Researcher: The target is a DUF4440 domain-containing protein from Bacillales: MTFHFNEAVNDVEDKQLEEHILLLEKQVMEYDYQKLSSLLAEDFREFGNSGTKYTKQDQLDSVINKNSPKHNNRFSVTEFKVNMLSPDVVLATYKTLRERDLKQSLRSSIWQNNGERWQMTFHQGTPTS

The starting binder is a nanobody: QVQLVESGGGLVQPGGSLRLSCAASGFKLIIDETNWYRQVPGQGLEWVTSIDYDGKTGYADSVKGRFTVSRDNPKSTVSLQMNSLKPEDTGVYYCMALGDTVNMDDHWGQGTQVTVSS

Computed backbone of the complex, before any changes:
Amino acid sequence: MTFHFNEAVNDVEDKQLEEHILLLEKQVMEYDYQKLSSLLAEDFREFGNSGTKYTKQDQLDSVINKNSPKHNNRFSVTEFKVNMLSPDVVLATYKTLRERDLKQSLRSSIWQNNGERWQMTFHQGTPTS
Amino acid sequence: QVQLVESGGGLVQPGGSLRLSCAASGFKLIIDETNWYRQVPGQGLEWVTSIDYDGKTGYADSVKGRFTVSRDNPKSTVSLQMNSLKPEDTGVYYCMALGDTVNMDDHWGQGTQVTVSS
Repeated sequence: MTFHFNEAVNDVEDKQLEEHILLLEKQVMEYDYQKLSSLLAEDFREFGNSGTKYTKQDQLDSVINKNSPKHNNRFSVTEFKVNMLSPDVVLATYKTLRERDLKQSLRSSIWQNNGERWQMTFHQGTPTS
Repeated sequence: QVQLVESGGGLVQPGGSLRLSCAASGFKLIIDETNWYRQVPGQGLEWVTSIDYDGKTGYADSVKGRFTVSRDNPKSTVSLQMNSLKPEDTGVYYCMALGDTVNMDDHWGQGTQVTVSS
């Protein structure tokens, strides 16, 4: 994994949560059906850069039967920050830079702890060029 | 199952035209940015053109003014109009869609043959 963690935190507990959520975000970004299936909530929704809406099943279908090796999914994550909205809900915000064409997006995710694990319930990308 | 399918290739004389299509099949597909590449005999893959979600286009110098890329988002298709074709345009043309979601994964089609020959 080539992500660079570059987020300031206020105390040890906040930093540990932020590092954990960042690890989970990186796992969602892997081409692994089982990890994606376990990390996305059943009611997961995503608004893509294009304005298209996606569900959990849309995401799972996108990773099945890939023709391409993983080498084409290169990007950098910066400005990763977690804000706790409640004891069981966090907002993650960050910026991505796609290395192929240097395009940037602002991204946000909502993660919810269901008592056993954190799952992503929402993701949105907003292109910034 | 998500796949990209290219169509519209064929044999054409120099100076002729072809229109290639790239379509998603199976269900709604991630089409954030689409690229066309070509495999010229004896060469590696060469980037030809792109169109992004904003409709911004890019072209390799060798095809500027002759090729036009366009997109129809409701139909999940991208077209490549190729005019004034030359023998050096011969090759297998592939569409590749960049991911639109959190994992930003690339999707490649199987390719369509374009042959420009007298």

Where does it sit?

Modeller: Numbering each chain sequentially, the binder's CDR3 lies among target helices and strands, near Val28, Glu46, Tyr54 and His123. Its CDR1 reaches target Arg98 and Lys103, and CDR2 touches the loop at target Ser50. All structures and binding effects here are computed predictions, not measurements. Each mutant is compared with the template, the best design so far.

Researcher: Binder Tyr53 rests on target Ser50, Leu98 on target Arg98, and Val102 on target Val28 and His123. Does Y53K/L98F/V102I hold on as well as before?

Modeller: Yes, about as well in the prediction, so the template stays. Lys53 has no steady contact, while Phe98 adds target Asp101 and Ile102 adds packing on target Glu46 and Met120. Gains and losses may cancel.

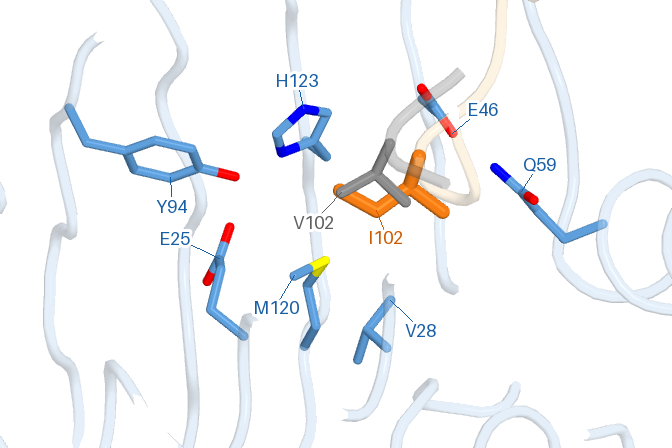
V102I (old side chain gray, new orange) among target residues in blue, including Val28, Met120 and His123. Throughout, dashed lines are the polar contacts of just the one model drawn; a bond that most other predictions lack is treated as absent in the text.

Researcher: Binder Asp100 hydrogen-bonds to target Asn49, Ser50 and Tyr54, Val102 meets target Val28, and Asp106 grazes target Lys66. Should D100N/V102H/D106Y go into affinity maturation?

Modeller: It's optional; predicted binding is little changed and we keep the template. The pose shifts and Asn100 loses those bonds. Perhaps in compensation, His102 hydrogen-bonds to target Tyr94 and Tyr106 lies against target Tyr31 and His71.

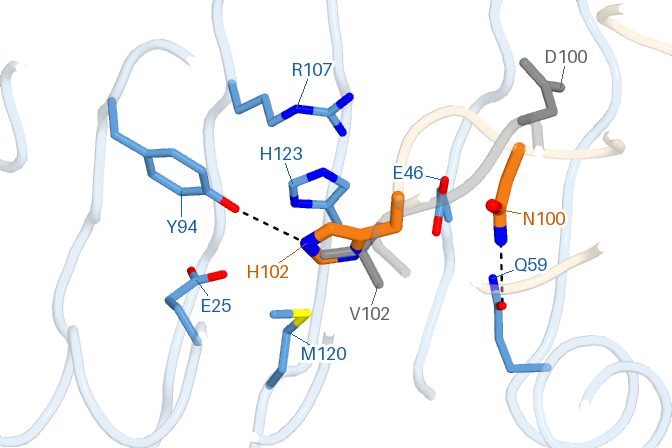
V102H and D100N with target Glu46, Tyr94, Arg107 and His123.

Researcher: Binder Gly99 has no steady partner, and Asn103 only brushes the target around Met29 and Tyr31. What happens with G99R/N103P?

Modeller: Predicted binding increases, and this becomes the template. In a shifted pose, Arg99 packs against target Tyr54, and Pro103 against target Met29, Tyr31 and Leu36. Proline's nonpolar ring plausibly suits that patch and stiffens the loop, though either mutation could be responsible.

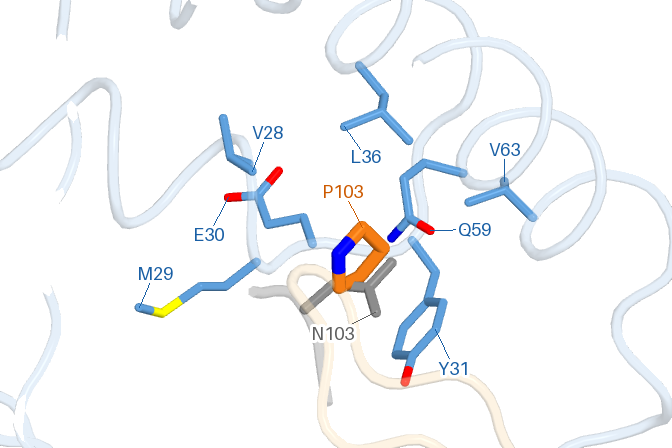
N103P beside target Met29, Tyr31 and Leu36.

Researcher: Now binder Tyr53 contacts target Asn49 and Ser50, Met104 rests on target Phe75, and Asp105 forms a salt bridge with target Lys66. Does Y53S/M104P/D105S hold on as well?

Modeller: Yes, just about, according to the model; the template is unchanged. Both serines make only glancing contact, while Pro104 meets target Met29 and keeps a backbone bond to target Tyr31. Neither the tyrosine ring nor that salt bridge seems essential.

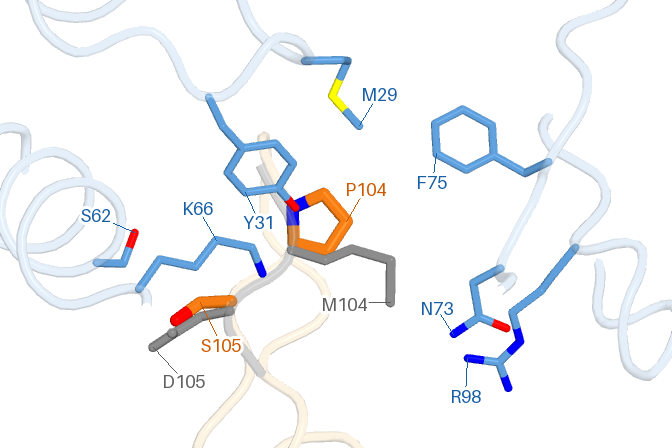
M104P and D105S with target Met29, Tyr31, Lys66 and Phe75.

Researcher: Binder Tyr53 bonds to the backbone of target Asn49; Thr101 packs against target Glu46 and Tyr54 and hydrogen-bonds to Gln59. Should Y53F/T101G go forward?

Modeller: No, it is predicted to undermine binding badly. Phe53 still touches target Asn49 without the bond, and Gly101 hardly touches anything. Since serine was tolerated at 53, losing threonine's packing and hydroxyl is the likelier cause.

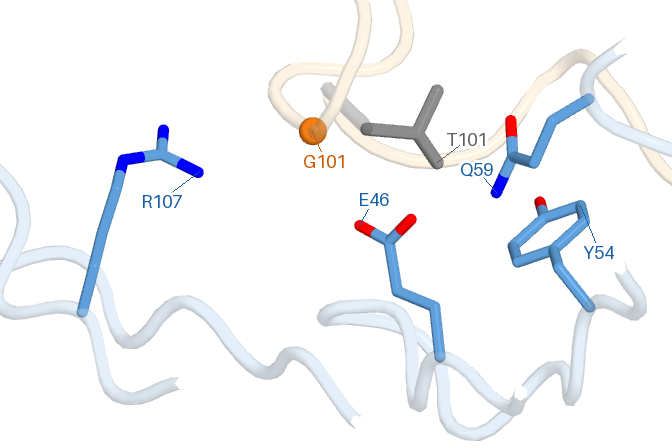
T101G with target Glu46, Tyr54 and Gln59.

Researcher: Binder Asp32 hydrogen-bonds to target Ser50, and Lys56 skims target Ser129. What does D32W/K56H do?

Modeller: Predicted binding stays about level, and the template stays too. Neither new side chain finds a lasting partner, but binder Ile31 settles on target Ser50 and Arg99 bonds to target Gln59, possibly offsetting the loss.

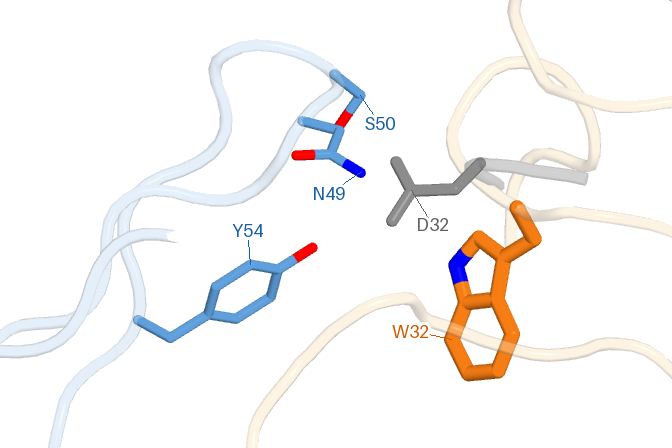
D32W near target Asn49, Ser50 and Tyr54.

Researcher: Binder Arg99 and Thr101 both lean on target Tyr54. Does R99F/T101Q hold on as well?

Modeller: No, the modelled hold is far weaker, so it is dropped. The pose moves, Phe99 has no steady contact, and Gln101 touches target Tyr54 and Gln59 without threonine's hydrogen bond. A short hydroxyl side chain may fit best there, but the arginine's removal could matter too.

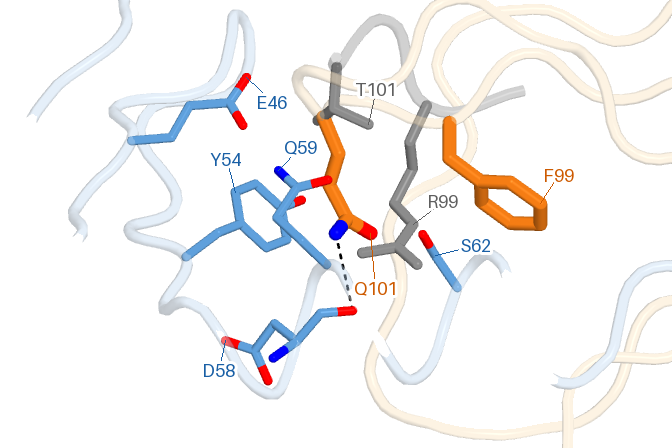
T101Q and R99F with target Glu46, Tyr54 and Gln59.

Researcher: Binder Glu33 forms salt bridges with target Arg98, Arg100 and Lys103, Arg99 lies on target Tyr54, and Asp106 pairs with target Lys66. Should E33L/R99L/D106S be included?

Modeller: No, predicted binding falls sharply. The model cannot place this mutant reliably, so there are no new contacts to read. Removing the acid from a positively charged cluster is a plausible cause, though not an isolated one.

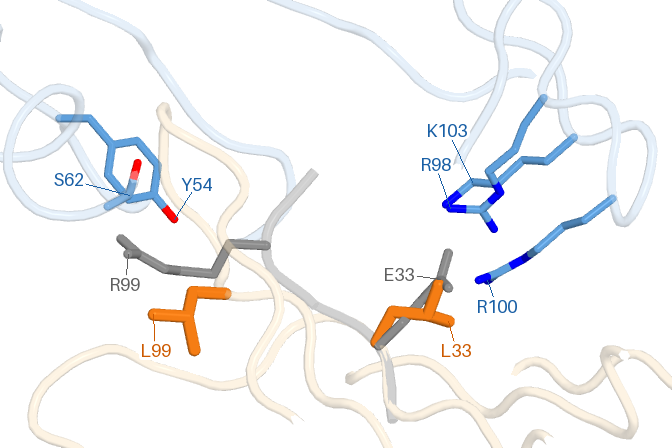
E33L and R99L laid onto the template's pose, with target Tyr54, Arg98, Arg100 and Lys103.

Researcher: Binder Ile31 has no steady contact, while Asp105 touches target Ser62 and pairs with Lys66. What happens with I31P/D105I?

Modeller: Binding is predicted to increase, giving a new template. Ile105 packs against target Tyr31 and Ser62. Pro31 only grazes the target, but its neighbours Ile30 and Asp32 gain backbone-mediated bonds to target Ser50 and Asn49, respectively. Proline may shape CDR1 while isoleucine adds nonpolar contact; their shares are unknown.

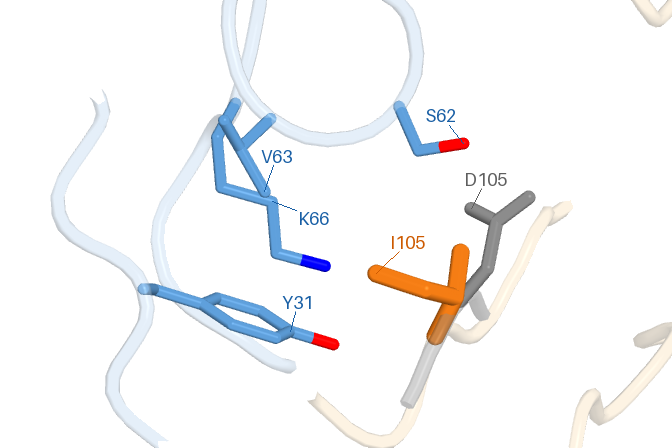
D105I with target Tyr31, Ser62 and Lys66.

Researcher: Binder Ile30 sits on target Ser50, Met104 on target Asn73, Phe75 and Arg98, and Asp106 bonds to target Tyr31 and Asn73. Does I30S/M104Q/D106E hold on as well?

Modeller: Yes, and even better in the prediction, so it takes over as template. Ser30 keeps the backbone bond to target Ser50, Gln104 stays on target Phe75, and Glu106 hydrogen-bonds to target Ser68 and His71. Binder framework residue Tyr37 also engages that histidine. Glutamate's longer reach may help secure this loop, though three mutations share the result.

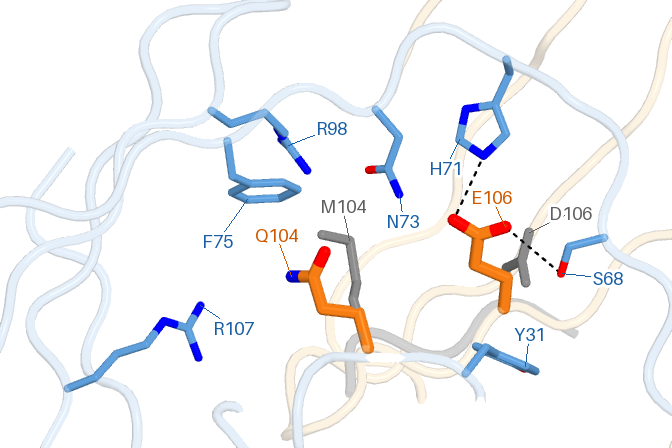
D106E and M104Q with target Ser68, His71 and Phe75.

Researcher: Binder Val102 nestles against target Val28, Met120 and His123, Ile105 touches target Ser62, and Glu106 has those new bonds. Should V102I/I105F/E106T go in?

Modeller: No, it seems to weaken predicted binding. Ile102 and Phe105 both touch more of the target, but Thr106 loses the bonds to target Ser68 and His71. Isoleucine at 102 was tolerated earlier, which points toward the lost glutamate or the bulkier Phe105.

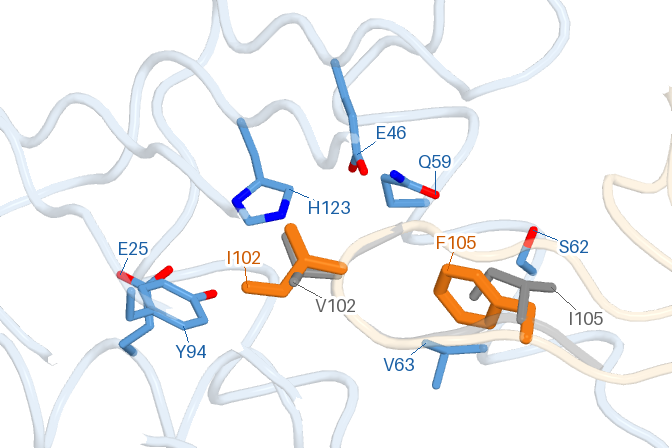
V102I and I105F with target Glu46, Ser62, Val63 and His123.

Researcher: Binder Val102 has that same niche, Pro103 covers target Met29 and Leu36, and Gln104 meets target Phe75. What does V102L/P103M/Q104N do?

Modeller: Predicted binding decreases, so we leave it. Leu102 trades target Val28 and Met120 for Met29 and Arg107, Met103 reaches target Val28 and Tyr31, and Asn104 adds hydrogen bonds. However, the pose shifts and CDR1 loses bonds to target Asn49 and Ser50. Reshaping CDR3 may cost contacts elsewhere.

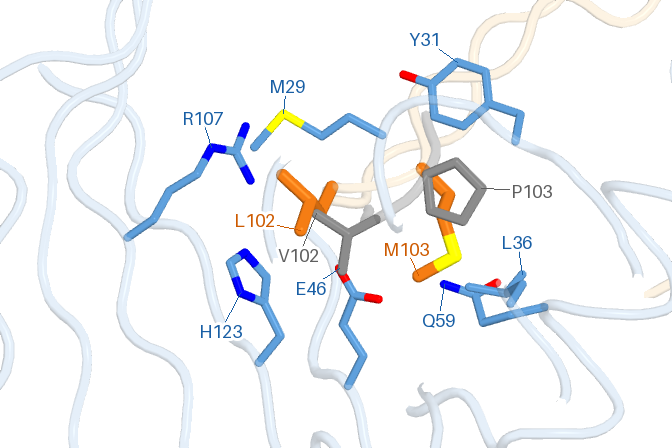
V102L and P103M with target Met29, Tyr31, Leu36 and His123.

Researcher: Binder Asp32 now bonds to the backbone of target Asn49 and Ser50, and Pro103 sits on target Met29 and Leu36. Does D32N/P103I hold on as well?

Modeller: No, much less well in the model, and the template stands. Asn32 has no stable contact, while Ile103 keeps target Leu36 but leaves Met29. Backbone amides often favor a carboxylate partner, and losing proline's rigidity may add to the cost.

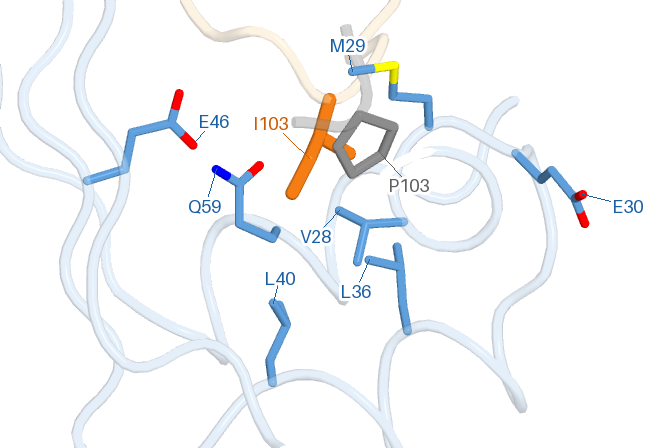
P103I with target Val28, Met29, Leu36 and Gln59.

Researcher: With binder Asp32 on that target loop and Ile105 against target Ser62, should D32Q/I105Y go forward?

Modeller: No, the predicted loss is large. Tyr105 spreads across target Tyr31, Leu36, Gln59 and Val63, but Gln32 disengages and binder Thr101 loses its bond to target Gln59. The ring may disturb its neighbours, or the missing aspartate may dominate.

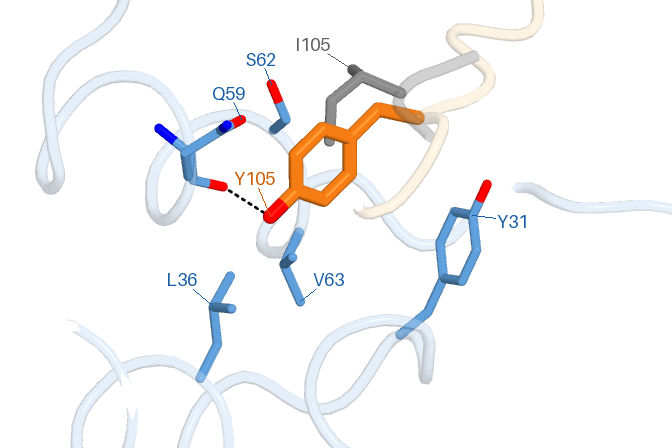
I105Y with target Tyr31, Leu36, Gln59, Ser62 and Val63.

Researcher: Binder Glu33 faces target Arg98, Arg100 and Lys103, and Val102 lies against target Val28, Met120 and His123. What happens with E33S/V102K?

Modeller: Predicted binding drops steeply, so this is set aside. Ser33 gives up the salt bridges. Lys102 gains one with target Glu25 and bonds to target Tyr94, but burying a charge can be costly. Both mutants lacking Glu33 fare badly, which suggests that its charge matters.

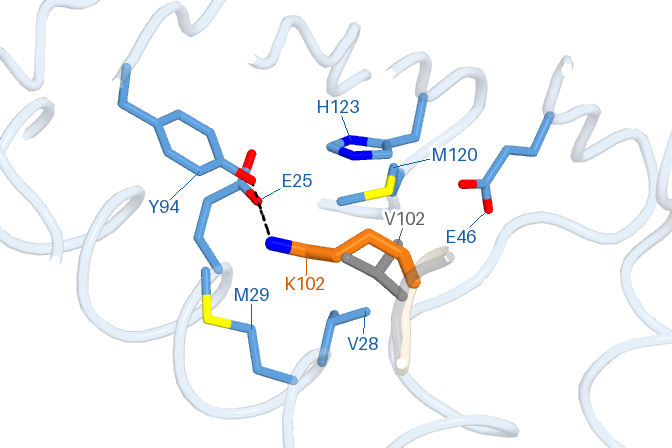
V102K with target Glu25, Val28, Tyr94 and Met120.

Researcher: Binder Asp100 now forms a salt bridge with target Arg107, and Thr101 still bonds to target Gln59. Does D100N/T101M hold on as well?

Modeller: No, the computed hold is far poorer, and we keep the template. Asn100 still hydrogen-bonds to target Arg107, while Met101 packs in threonine's place but loses the bond to target Gln59. D100N was tolerated in an earlier pose, so I suspect position 101, although the lost salt bridge may count here.

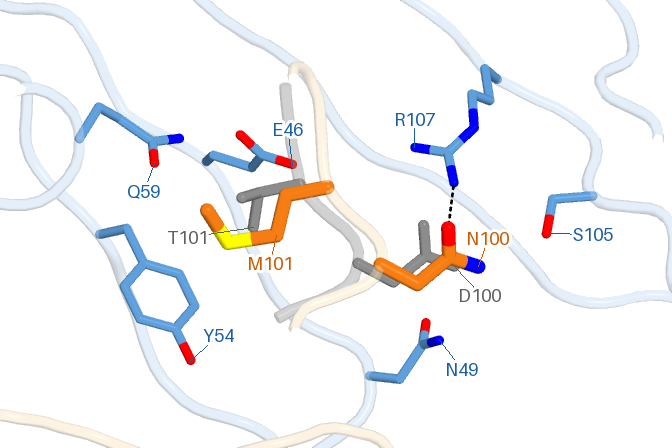
T101M and D100N with target Glu46, Tyr54, Gln59 and Arg107.

Researcher: Binder Ser30 bonds through its backbone to target Ser50, and Asp32 to target Asn49 and Ser50. Should S30N/D32T be included?

Modeller: No, it is predicted to weaken binding greatly. Asn30 scarcely reaches target Ser50, and Thr32 has no steady contact. Replacing Asp32 was harmless on an earlier template, so it may have become important only once CDR1 settled against this loop's backbone.

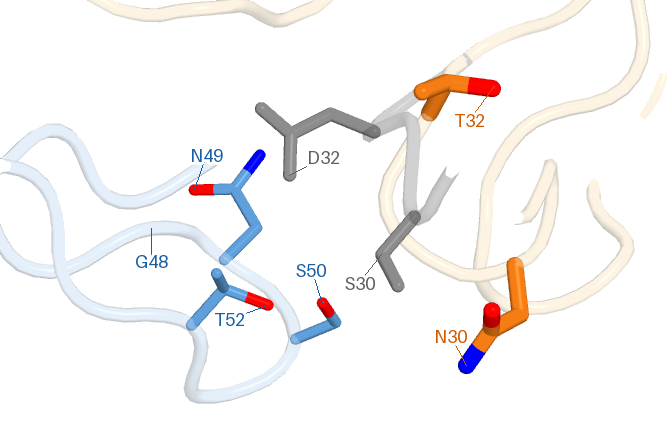
D32T and S30N with target Gly48, Asn49, Ser50 and Thr52.

Researcher: Which design is best overall?

Modeller: The one carrying I30S/I31P/G99R/N103P/M104Q/D105I/D106E. Its predicted binding is far better than the start's, with a confidently modelled interface: QVQLVESGGGLVQPGGSLRLSCAASGFKLSPDETNWYRQVPGQGLEWVTSIDYDGKTGYADSVKGRFTVSRDNPKSTVSLQMNSLKPEDTGVYYCMALRDTVPQIEHWGQGTQVTVSS

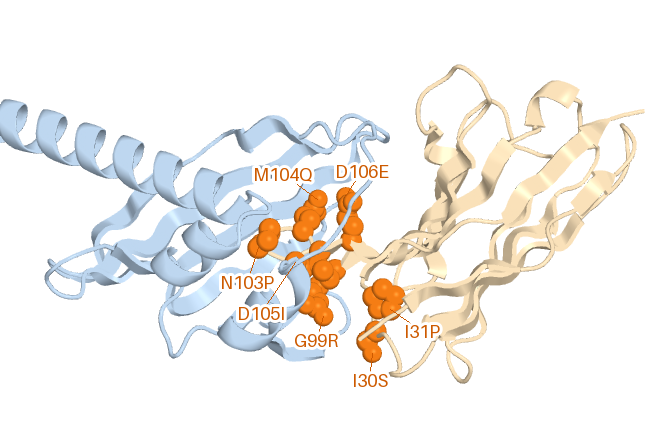
The whole final complex, with the target pale blue, the binder pale orange and side chains that differ from the start as orange spheres.

Researcher: So what does this target want from a binder?

Modeller: Mutations always came in groups, so individual preferences are inferences. The predictions favor a compact CDR3 core: Thr101 bonding to target Gln59, Val102 against target Val28, Met120 and His123, and Pro103 on target Met29 and Leu36. Flanking it, they favor Arg99 along target Tyr54, a moderately sized nonpolar Ile105 by target Ser62, and Glu106 reaching target Ser68 and His71.

In CDR1 they favor acids: Glu33 for target Arg98, Arg100 and Lys103, and, beside Pro31, Asp32 for the backbone of target Asn49 and Ser50. Binder positions 53 and 104 look more forgiving.

They argue against removing those acids, replacing Thr101 or Pro103, and adding bulk at 102 or 105 in the final pose. Larger side chains there often touch more of the target, yet those mutants lose hydrogen bonds elsewhere and are predicted to bind less well.